# Shaping a minibinder for a staphylococcal recombinase

The target is a recombinase family protein from Staphylococcus.

Target sequence: MKYGYIRPVTINDDLNEQKKKIETHTNEIVEEIHANNKKRNILDVLLNEKLVPGDMLYVTDLCILADSTKHLVDILDYLSQEDISCLL

Starting binder: SLELEAELDEYEAQIMAETNPSDFVALAGRALNRMYEIARGTELEEAFAKVKAILMDHARANPEYIPMVKRNIRMMVRDLRELLREQRANQ

A model of the two together, with the target as the first chain:
């Protein structure tokens, strides 16, 4: 299945732009509610409870997934280990 | 060291200012290679090697990815600057 994940990175981020780009690939889009913290509860649910091997995860930018380079790599390694494709 | 932080600041400024796609790919390659060299032997080494490869693949593939590559290079610069400051504080 194809999923999209959107998250405001700054207070002024326009989630509609992220949504428009991702809607060309899938209508199954989940949105992170909290823009300014390190909690990614919706991403955690997506990663741990919804995604299965062979699924695809779309984001418009890698910085949407993580707040640091190490955190980003941890997420990308998890997706690779679980046979989930991360696409821009 | 303060000299390395100044070098990182210079690369970040150049990366953010570059608008030509071919020149950007060359600049990004130099900046990412240098950041990886600085990260070697540190806790950031493996992460920087991995993200460098991903960002270069995208920068070469399509100019539409250049804004994403710029933002992620800025994140890497921030992380590396923090590491260098921590190392200096522990000396």
């Amino acid at each position: 299945m194809k999923y999209g994940y959107i998250r405001p990175v700054t207070i002024n981020d326009d989630l509609n732009e992220q949504k428009k780009k991702i809607e060309t690939h899938t209508n199954e889009i989940v949105e992170e509610i909290h823009a300014n913290n390190k909690k990614r509860n919706i991403l955690d649910v997506l990663l741990n409870e919804k995604l299965v091997p062979g699924d695809m995860l779309y984001v418009t930018d890698l910085c949407i997934l993580a707040d640091s380079t190490k955190h980003l790599v941890d997420i990308l390694d998890y997706l690779s280990q679980e046979d989930i494709s991360c696409l821009l | 060291s303060l000299e390395l932080e100044a070098e990182l600041d210079e690369y970040e400024a150049q990366i953010m200012a570059e608008t030509n796609p071919s020149d950007f790919v060359a600049l990004a390659g130099r900046a990412l290679n240098r950041m990886y060299e600085i990260a070697r032997g540190t806790e950031l080494e493996e992460a920087f090697a991995k993200v460098k490869a991903i960002l270069m693949d995208h920068a070469r593939a399509n100019p539409e990815y250049i804004p994403m590559v710029k933002r992620n290079i800025r994140m890497m610069v921030r992380d590396l600057r923090e590491l260098l400051r921590e190392q200096r504080a522990n000396q």

All structures and changes in binding described here come from computation, not from measurement.

## 1. Binder position 72

The binder's Asn72 hydrogen-bonds to the target's Asp61 and rests against Cys63. What happens if we change asparagine 72 to tryptophan?

The swap is predicted to weaken binding. The ring reaches the target's Leu62, Cys63, Ala66 and Leu72, but the hydrogen bond goes, and contacts with its Lys70 and Ser68 are lost elsewhere. Such bulk may shift the whole binder.

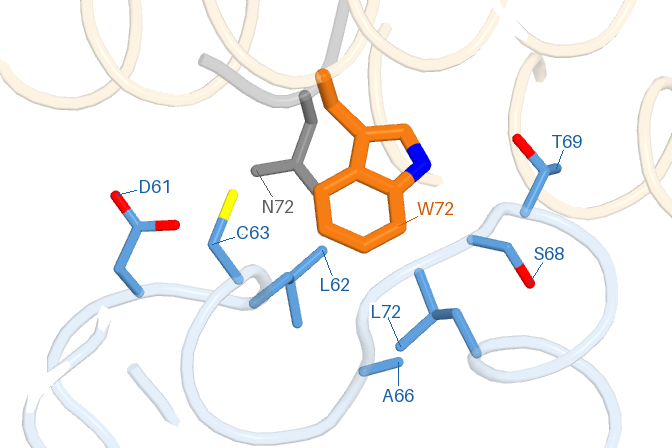
Asparagine 72 (old side chain, gray) to tryptophan (new, orange), with target residues in blue, including Asp61, Leu62, Cys63 and Leu72. Throughout, dashed lines are the polar contacts of just the one model drawn; only those that persist from model to model count as bonds in the text.

## 2. Binder positions 8 and 58

Leu8 has no lasting hold on the target, while His58 lies against the target's Leu88. How do leucine 8 to alanine and histidine 58 to tyrosine fare together?

Predicted binding is improved, and this variant becomes the current lead. Ala8 stays off the interface, Tyr58 keeps the Leu88 contact, and the binder's Met76 now meets the target's Thr69. Tyrosine's larger ring plausibly covers a leucine better, though neither swap is tested alone.

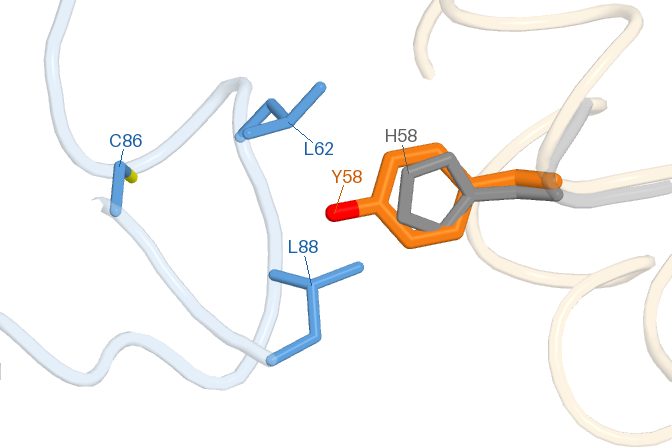
Histidine 58 to tyrosine, beside the target's Leu62, Cys86 and Leu88.

## 3. Binder positions 58 and 72

Tyr58 covers the target's Leu88, and Asn72 bonds to its Asp61. What about tyrosine 58 to tryptophan with asparagine 72 to histidine?

The predicted effect is strongly negative. No reliable bound arrangement emerges, so contacts cannot tell us which swap is responsible.

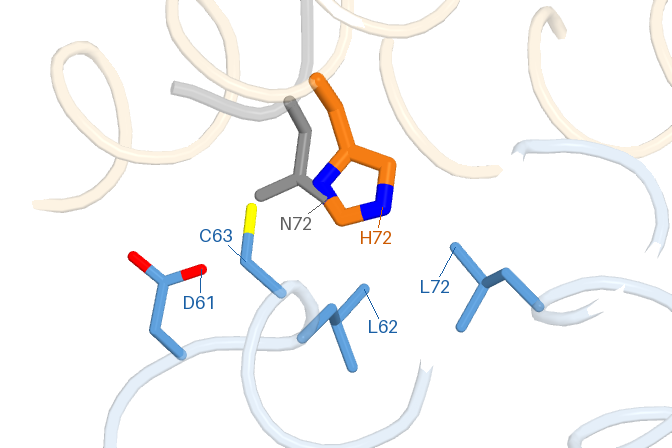
Asparagine 72 to histidine, near the target's Asp61, Leu62, Cys63 and Leu72.

## 4. Binder position 79

Asp79 touches the target's Ser68 and hydrogen-bonds to both the backbone and side chain of Thr69. Does aspartate 79 to asparagine, which keeps the shape but removes the charge, matter?

It is computed to be highly unfavorable. The bonds to Thr69 survive, although the Ser68 contact fades. Thr69 begins a target helix, where exposed backbone NH groups welcome a negative charge, so a neutral amide is probably a poorer partner.

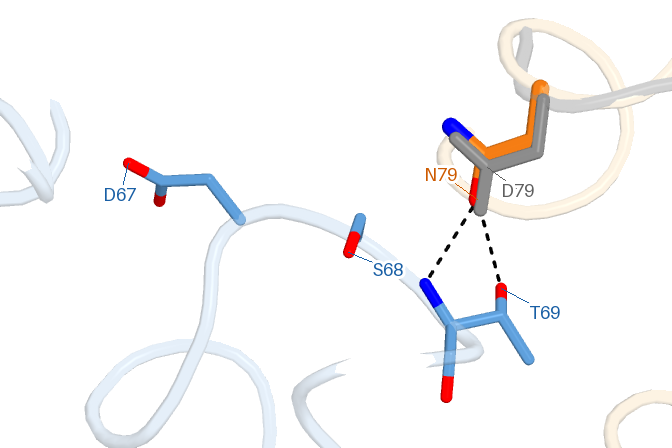
Aspartate 79 to asparagine, with the target's Asp67, Ser68 and Thr69.

## 5. Binder positions 43 and 71

Glu43, in a loop, grazes the target's Lys70, and Arg71 forms a salt bridge with its Asp61. What follows from glutamate 43 to asparagine plus arginine 71 to phenylalanine?

Predicted binding is reduced. Asn43 remains marginal, and Phe71 only brushes Asp61 and Cys63. Leaving that aspartate without a polar partner at 71 may be the cost, but the swap at 43 could contribute.

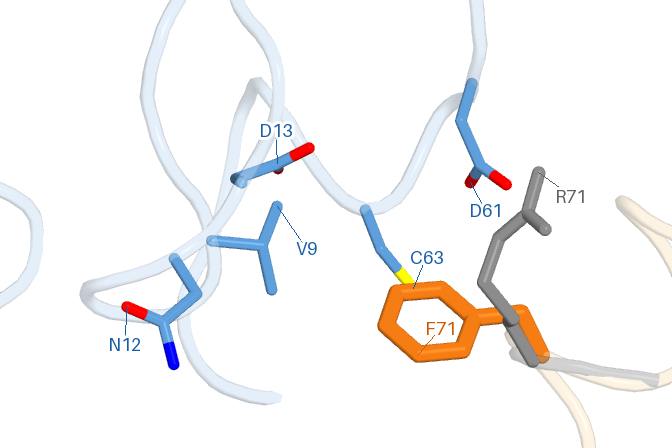
Arginine 71 to phenylalanine, among target residues including Asp61 and Cys63.

## 6. Binder positions 54 and 75

Ile54 skims the target's Leu62 and Leu76, while Met75 nestles against its Ser68 and Leu72. Where do isoleucine 54 to leucine and methionine 75 to alanine take us?

The pair is computed to be unfavorable. Leu54 settles against Leu62, but Ala75 loses steady touch with the target, and the binder's Met76 leaves Thr69. Alanine likely leaves a gap that the new contact cannot offset.

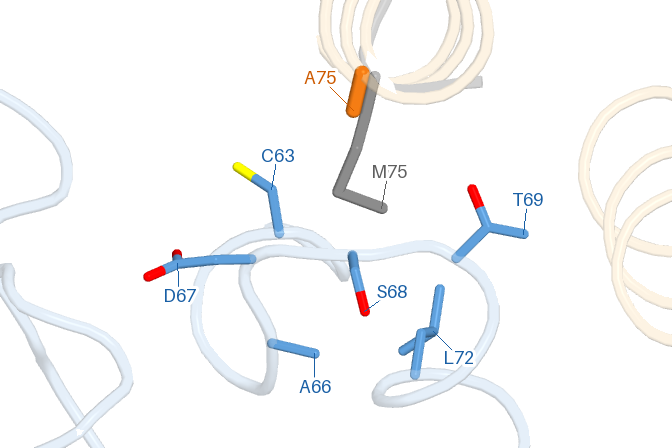
Methionine 75 to alanine, near the target's Cys63, Ser68, Thr69 and Leu72.

## 7. Binder positions 58, 65 and 78

Tyr58 and Tyr65 both lean on the target's Leu88, and Arg78 hydrogen-bonds to the backbone of its Asp67. What if we combine tyrosine 58 to tryptophan, tyrosine 65 to histidine and arginine 78 to glutamate?

This variant is predicted to weaken binding greatly, and its placement is uncertain. Glutamate cannot donate arginine's hydrogen bond and might repel Asp67, though either ring swap could also hurt.

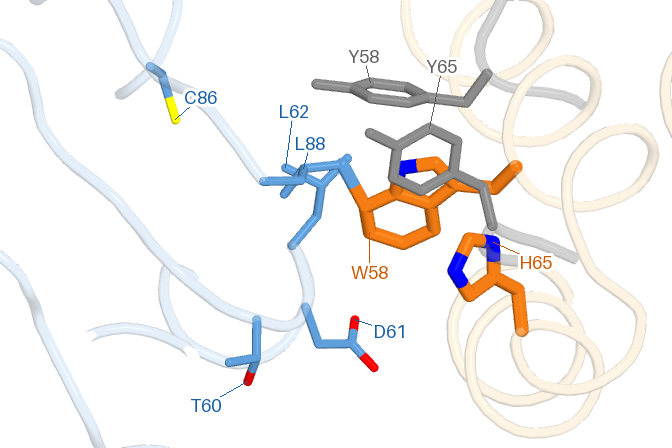
Tyrosine 58 to tryptophan and tyrosine 65 to histidine, around the target's Asp61, Leu62, Cys86 and Leu88.

## 8. Binder positions 47, 48 and 72

Ala47 fits against the target's Thr69, Lys70 and Val73, Phe48 meets Thr69, and Asn72 bonds to Asp61. How does the binder respond to alanine 47 to valine, phenylalanine 48 to tyrosine and asparagine 72 to histidine?

Predicted binding is sharply reduced, with no trustworthy complex to inspect. Every swap adds bulk at the interface, so crowding is one possible cause.

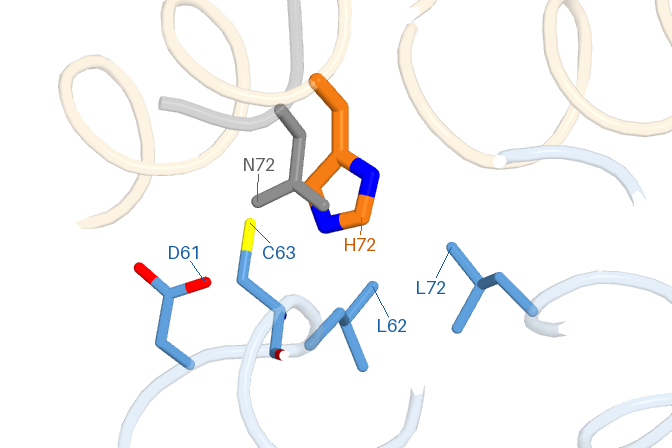
Asparagine 72 to histidine, facing the target's Asp61, Leu62, Cys63 and Leu72.

## 9. Binder position 58

Tyr58 rests on the target's Leu88. What does tyrosine 58 to alanine do by itself?

The predicted effect is negative. Ala58 makes no persistent contact, which suggests that the ring's cover over Leu88 contributes to the interface.

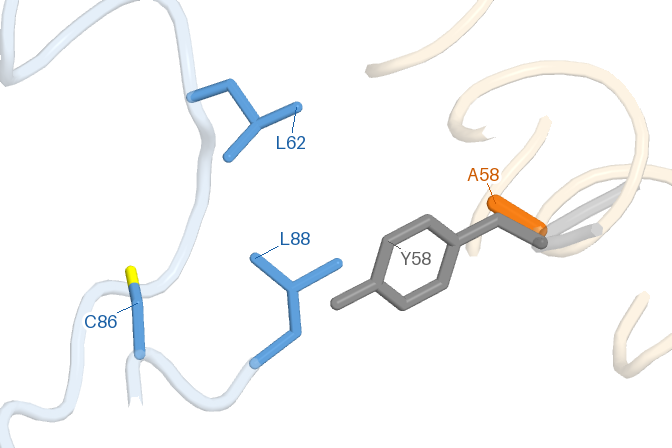
Tyrosine 58 to alanine, opposite the target's Leu62, Cys86 and Leu88.

## 10. Binder positions 48, 54 and 55

Phe48 presses on the target's Thr69. Ile54 and Leu55 lie just within reach of its Leu62, and Ile54 also of Leu76. What comes of phenylalanine 48 to arginine, isoleucine 54 to valine and leucine 55 to methionine?

Together they are computed to be very unfavorable, and the binder finds no convincing position. A charge in place of a nonpolar ring is a reasonable suspect, but is not isolated here.

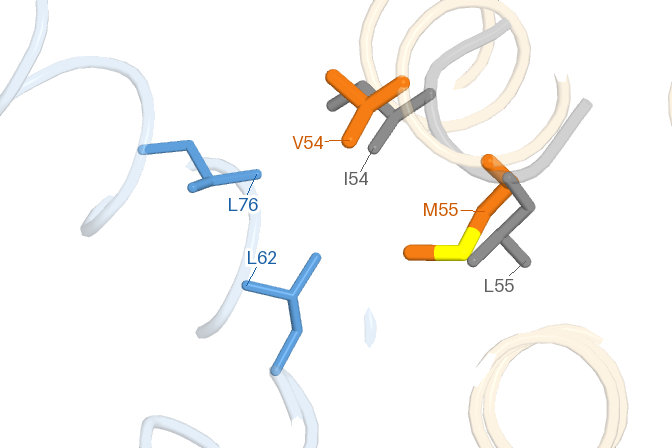
Isoleucine 54 to valine and leucine 55 to methionine, with the target's Leu62 and Leu76.

## 11. Binder position 75

Met75 contacts the target's Ser68 and Leu72. How does methionine 75 to isoleucine compare?

The swap is predicted to strengthen binding and joins the current lead. Ile75 keeps Ser68 but no longer reaches Leu72, so added contact is not the explanation. A compact, less flexible hydrophobic side chain may simply fit at lower cost.

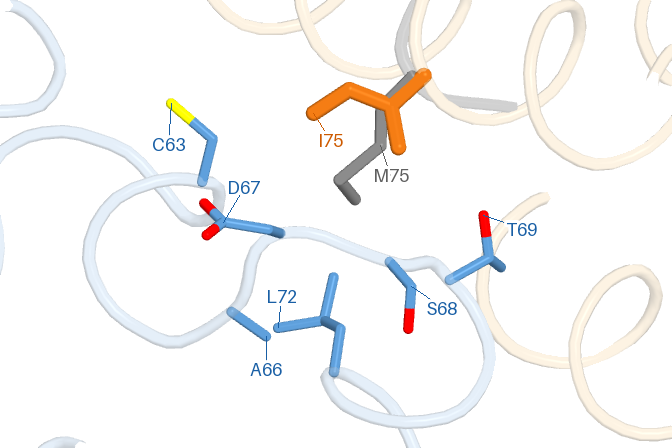
Methionine 75 to isoleucine, near the target's Cys63, Ser68, Thr69 and Leu72.

## 12. Binder positions 58 and 75

Tyr58 meets the target's Leu88, and Ile75 its Ser68. What should we expect from tyrosine 58 to alanine with isoleucine 75 to phenylalanine?

Predicted binding is greatly reduced. Ala58 loses its contact, Phe75 lies on the target's Cys63 and Asp67 instead, and contacts with its Lys70 and Ser68 vanish elsewhere. Alanine alone cost less in the earlier lead, hinting that the ring at 75 adds strain.

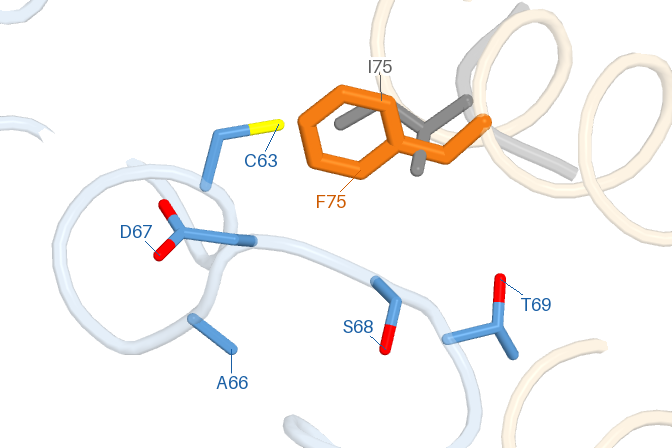
Isoleucine 75 to phenylalanine, beside the target's Cys63, Asp67 and Ser68.

## 13. Binder position 71

Arg71 is salt-bridged to the target's Asp61. What is the effect of arginine 71 to histidine?

Predicted binding is essentially unchanged, and the current lead keeps arginine. His71 makes only glancing contact with Asp61 and Cys63, so the salt bridge itself appears dispensable.

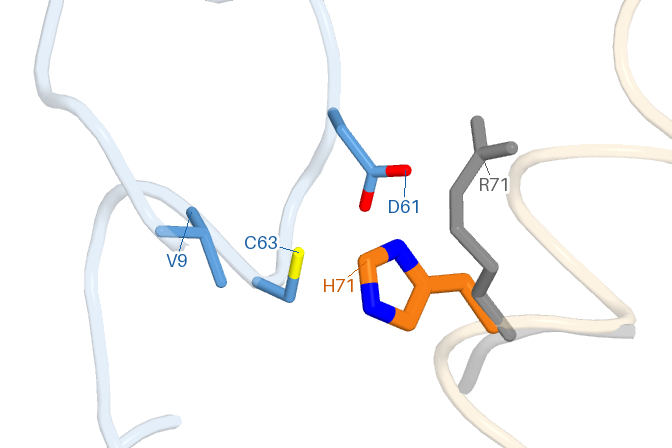
Arginine 71 to histidine, with the target's Val9, Asp61 and Cys63.

## 14. Binder positions 43 and 71

Glu43 hovers at the target's Lys70, and Arg71 pairs with its Asp61. How about glutamate 43 to serine and arginine 71 to proline?

The combination is predicted to weaken binding severely. Ser43 gains hydrogen bonds to Lys70, but Pro71 scarcely reaches Asp61, and the binder's Ala47 leaves the target's Val73. Proline probably distorts the binder's fourth helix, which carries much of the interface.

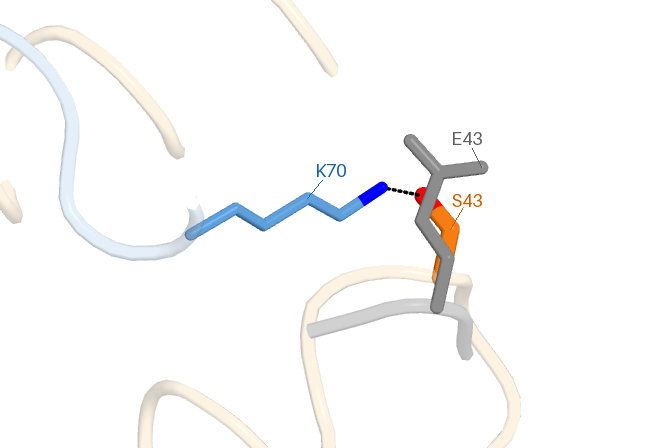
Glutamate 43 to serine, next to the target's Lys70.

## 15. Binder positions 47, 48 and 58

Ala47 touches the target's Thr69, Lys70 and Val73, Phe48 its Thr69, and Tyr58 its Leu88. What results from alanine 47 to aspartate, phenylalanine 48 to leucine and tyrosine 58 to tryptophan?

The predicted effect is large and negative. Trp58 spans the target's Leu87 and Leu88, but Asp47 retains only Val73, Leu48 falls out of contact, and the binder's Leu44 leaves Lys70. The snug fit around Thr69 and Lys70 seems to come apart.

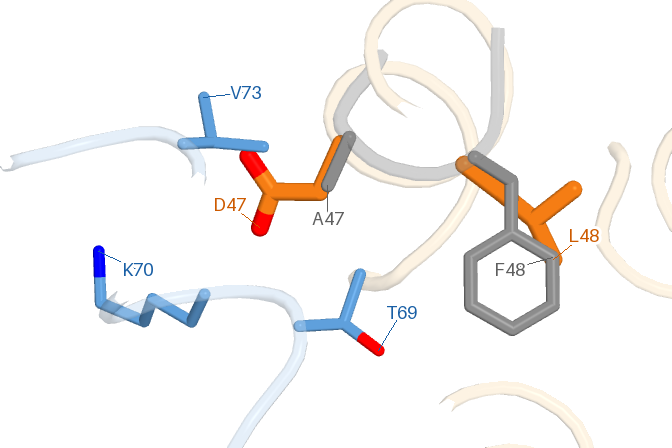
Alanine 47 to aspartate and phenylalanine 48 to leucine, against the target's Thr69, Lys70 and Val73.

## 16. Binder positions 68, 72 and 75

Met68 lies on the target's Asp61 and Leu62, Asn72 bonds to Asp61, and Ile75 meets Ser68. What happens with methionine 68 to lysine, asparagine 72 to tyrosine and isoleucine 75 to tryptophan?

This set is computed to be strongly unfavorable and yields no dependable complex. Large rings on neighboring helical turns may overfill the space, and lysine brings a charge toward Leu62.

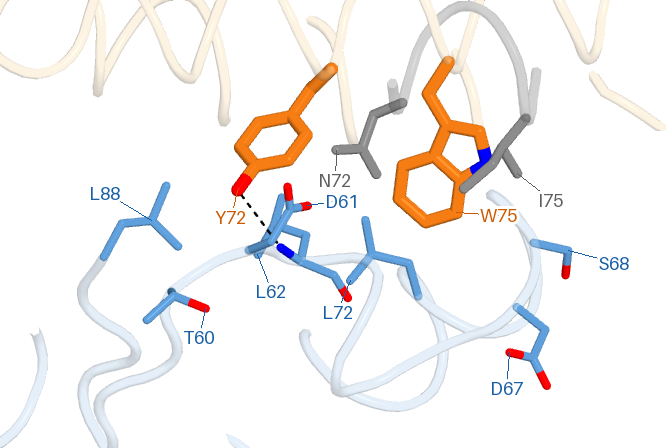
Isoleucine 75 to tryptophan and asparagine 72 to tyrosine, near the target's Asp61, Leu62, Ser68 and Leu72.

## 17. Binder positions 43, 47 and 79

Glu43 brushes the target's Lys70, Ala47 sits against Thr69, Lys70 and Val73, and Asp79 touches Ser68 and bonds to Thr69. Where do glutamate 43 to tyrosine, alanine 47 to aspartate and aspartate 79 to leucine leave us?

Predicted binding is much reduced, and the binding geometry is unresolved. Leucine offers neither charge nor side-chain hydrogen bonds at 79, a likely liability, although the other swaps may share the blame.

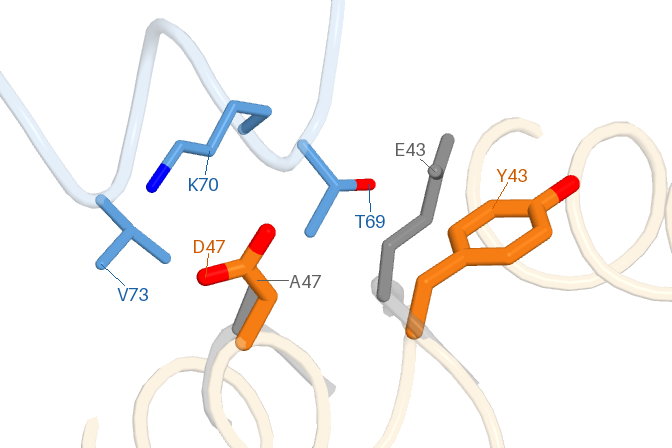
Alanine 47 to aspartate and glutamate 43 to tyrosine, by the target's Thr69, Lys70 and Val73.

## 18. Binder positions 20, 71 and 72

Asn20 has no regular target contact, while Arg71 and Asn72 both engage the target's Asp61. What do asparagine 20 to aspartate, arginine 71 to histidine and asparagine 72 to valine do together?

The predicted effect is positive, and all three enter the current lead. Asp20 stays off the interface, His71 hydrogen-bonds to Asp61 and touches Cys63, and Val72 meets the target's Leu72. The binder's Ile75 also gains Cys63, while its Ala47 loses Val73. Histidine alone made no real difference, so perhaps valine supplies a small nonpolar contact while histidine takes over Asp61. A contribution from Asp20 remains possible.

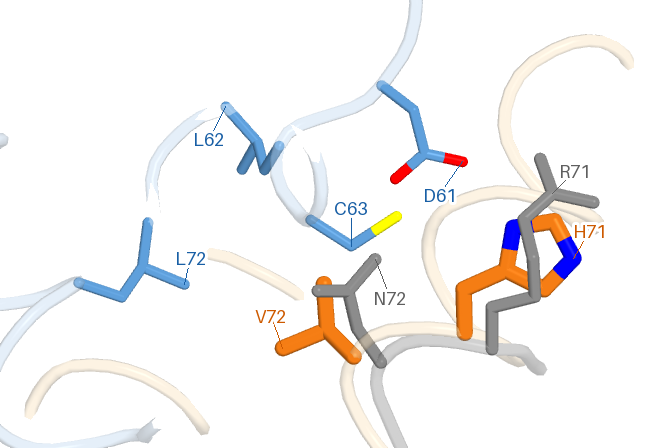
Asparagine 72 to valine and arginine 71 to histidine, with the target's Asp61, Leu62, Cys63 and Leu72.

## 19. Binder position 68

Met68 stretches across the target's Asp61, Leu62 and Leu88. What does methionine 68 to aspartate bring?

It is predicted to weaken binding dramatically. Asp68 loses Leu62 and puts its negative charge close to Asp61. Repulsion and lost nonpolar cover probably outweigh the new contacts made by the binder's Ile54 and Tyr58.

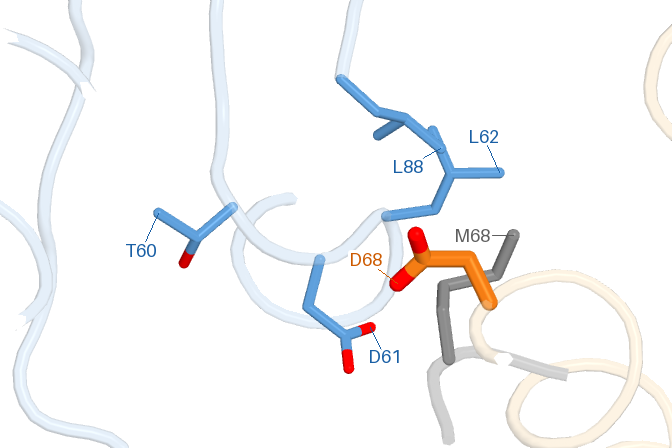
Methionine 68 to aspartate, among the target's Thr60, Asp61, Leu62 and Leu88.

## What this target wants from a binder

Variant 18 is the best overall, with a confidently modelled interface and predicted binding far above the starting design's. It carries Ala8, Asp20, Tyr58, His71, Val72 and Ile75.

Final binder: SLELEAEADEYEAQIMAETDPSDFVALAGRALNRMYEIARGTELEEAFAKVKAILMDYARANPEYIPMVKHVIRIMVRDLRELLREQRANQ

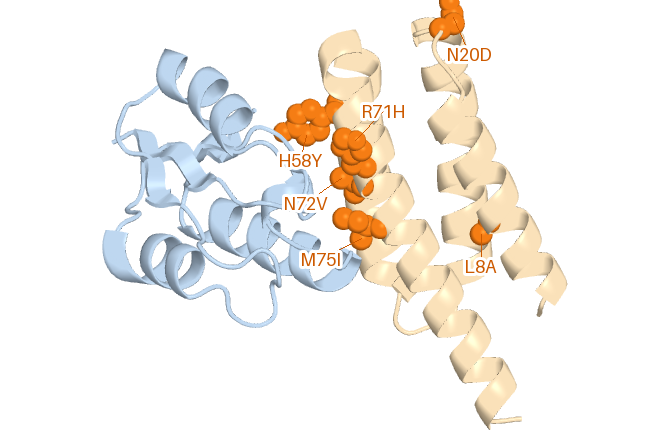
The final complex, with the target in pale blue, the binder in pale orange and side chains that differ from the start as orange spheres.

The binder's third and fourth helices carry the interface. On the third, the predictions favor keeping small Ala47 and nonpolar Leu44, Phe48 and Val51 around the target's Thr69 and Lys70, with Tyr58 over its Leu88. Binder Lys50 pairs with target Asp77, though it is never varied.

On the fourth, they favor Tyr65 and Met68 over the target's Leu62 and Leu88 patch, a polar partner for its Asp61 at 71, and compact hydrophobic side chains at 72 and 75. Binder Arg78 bonds to the target's Asp67 backbone, and the negative charge of Asp79 appears especially valuable at Thr69.

The predictions disfavor neutralizing 79, an acid at 68, alanine at 58 and a large ring at 72. From combined swaps, they also caution against proline at 71, tryptophan at 58, alanine or large rings at 75, and added bulk or charge at 47 and 48.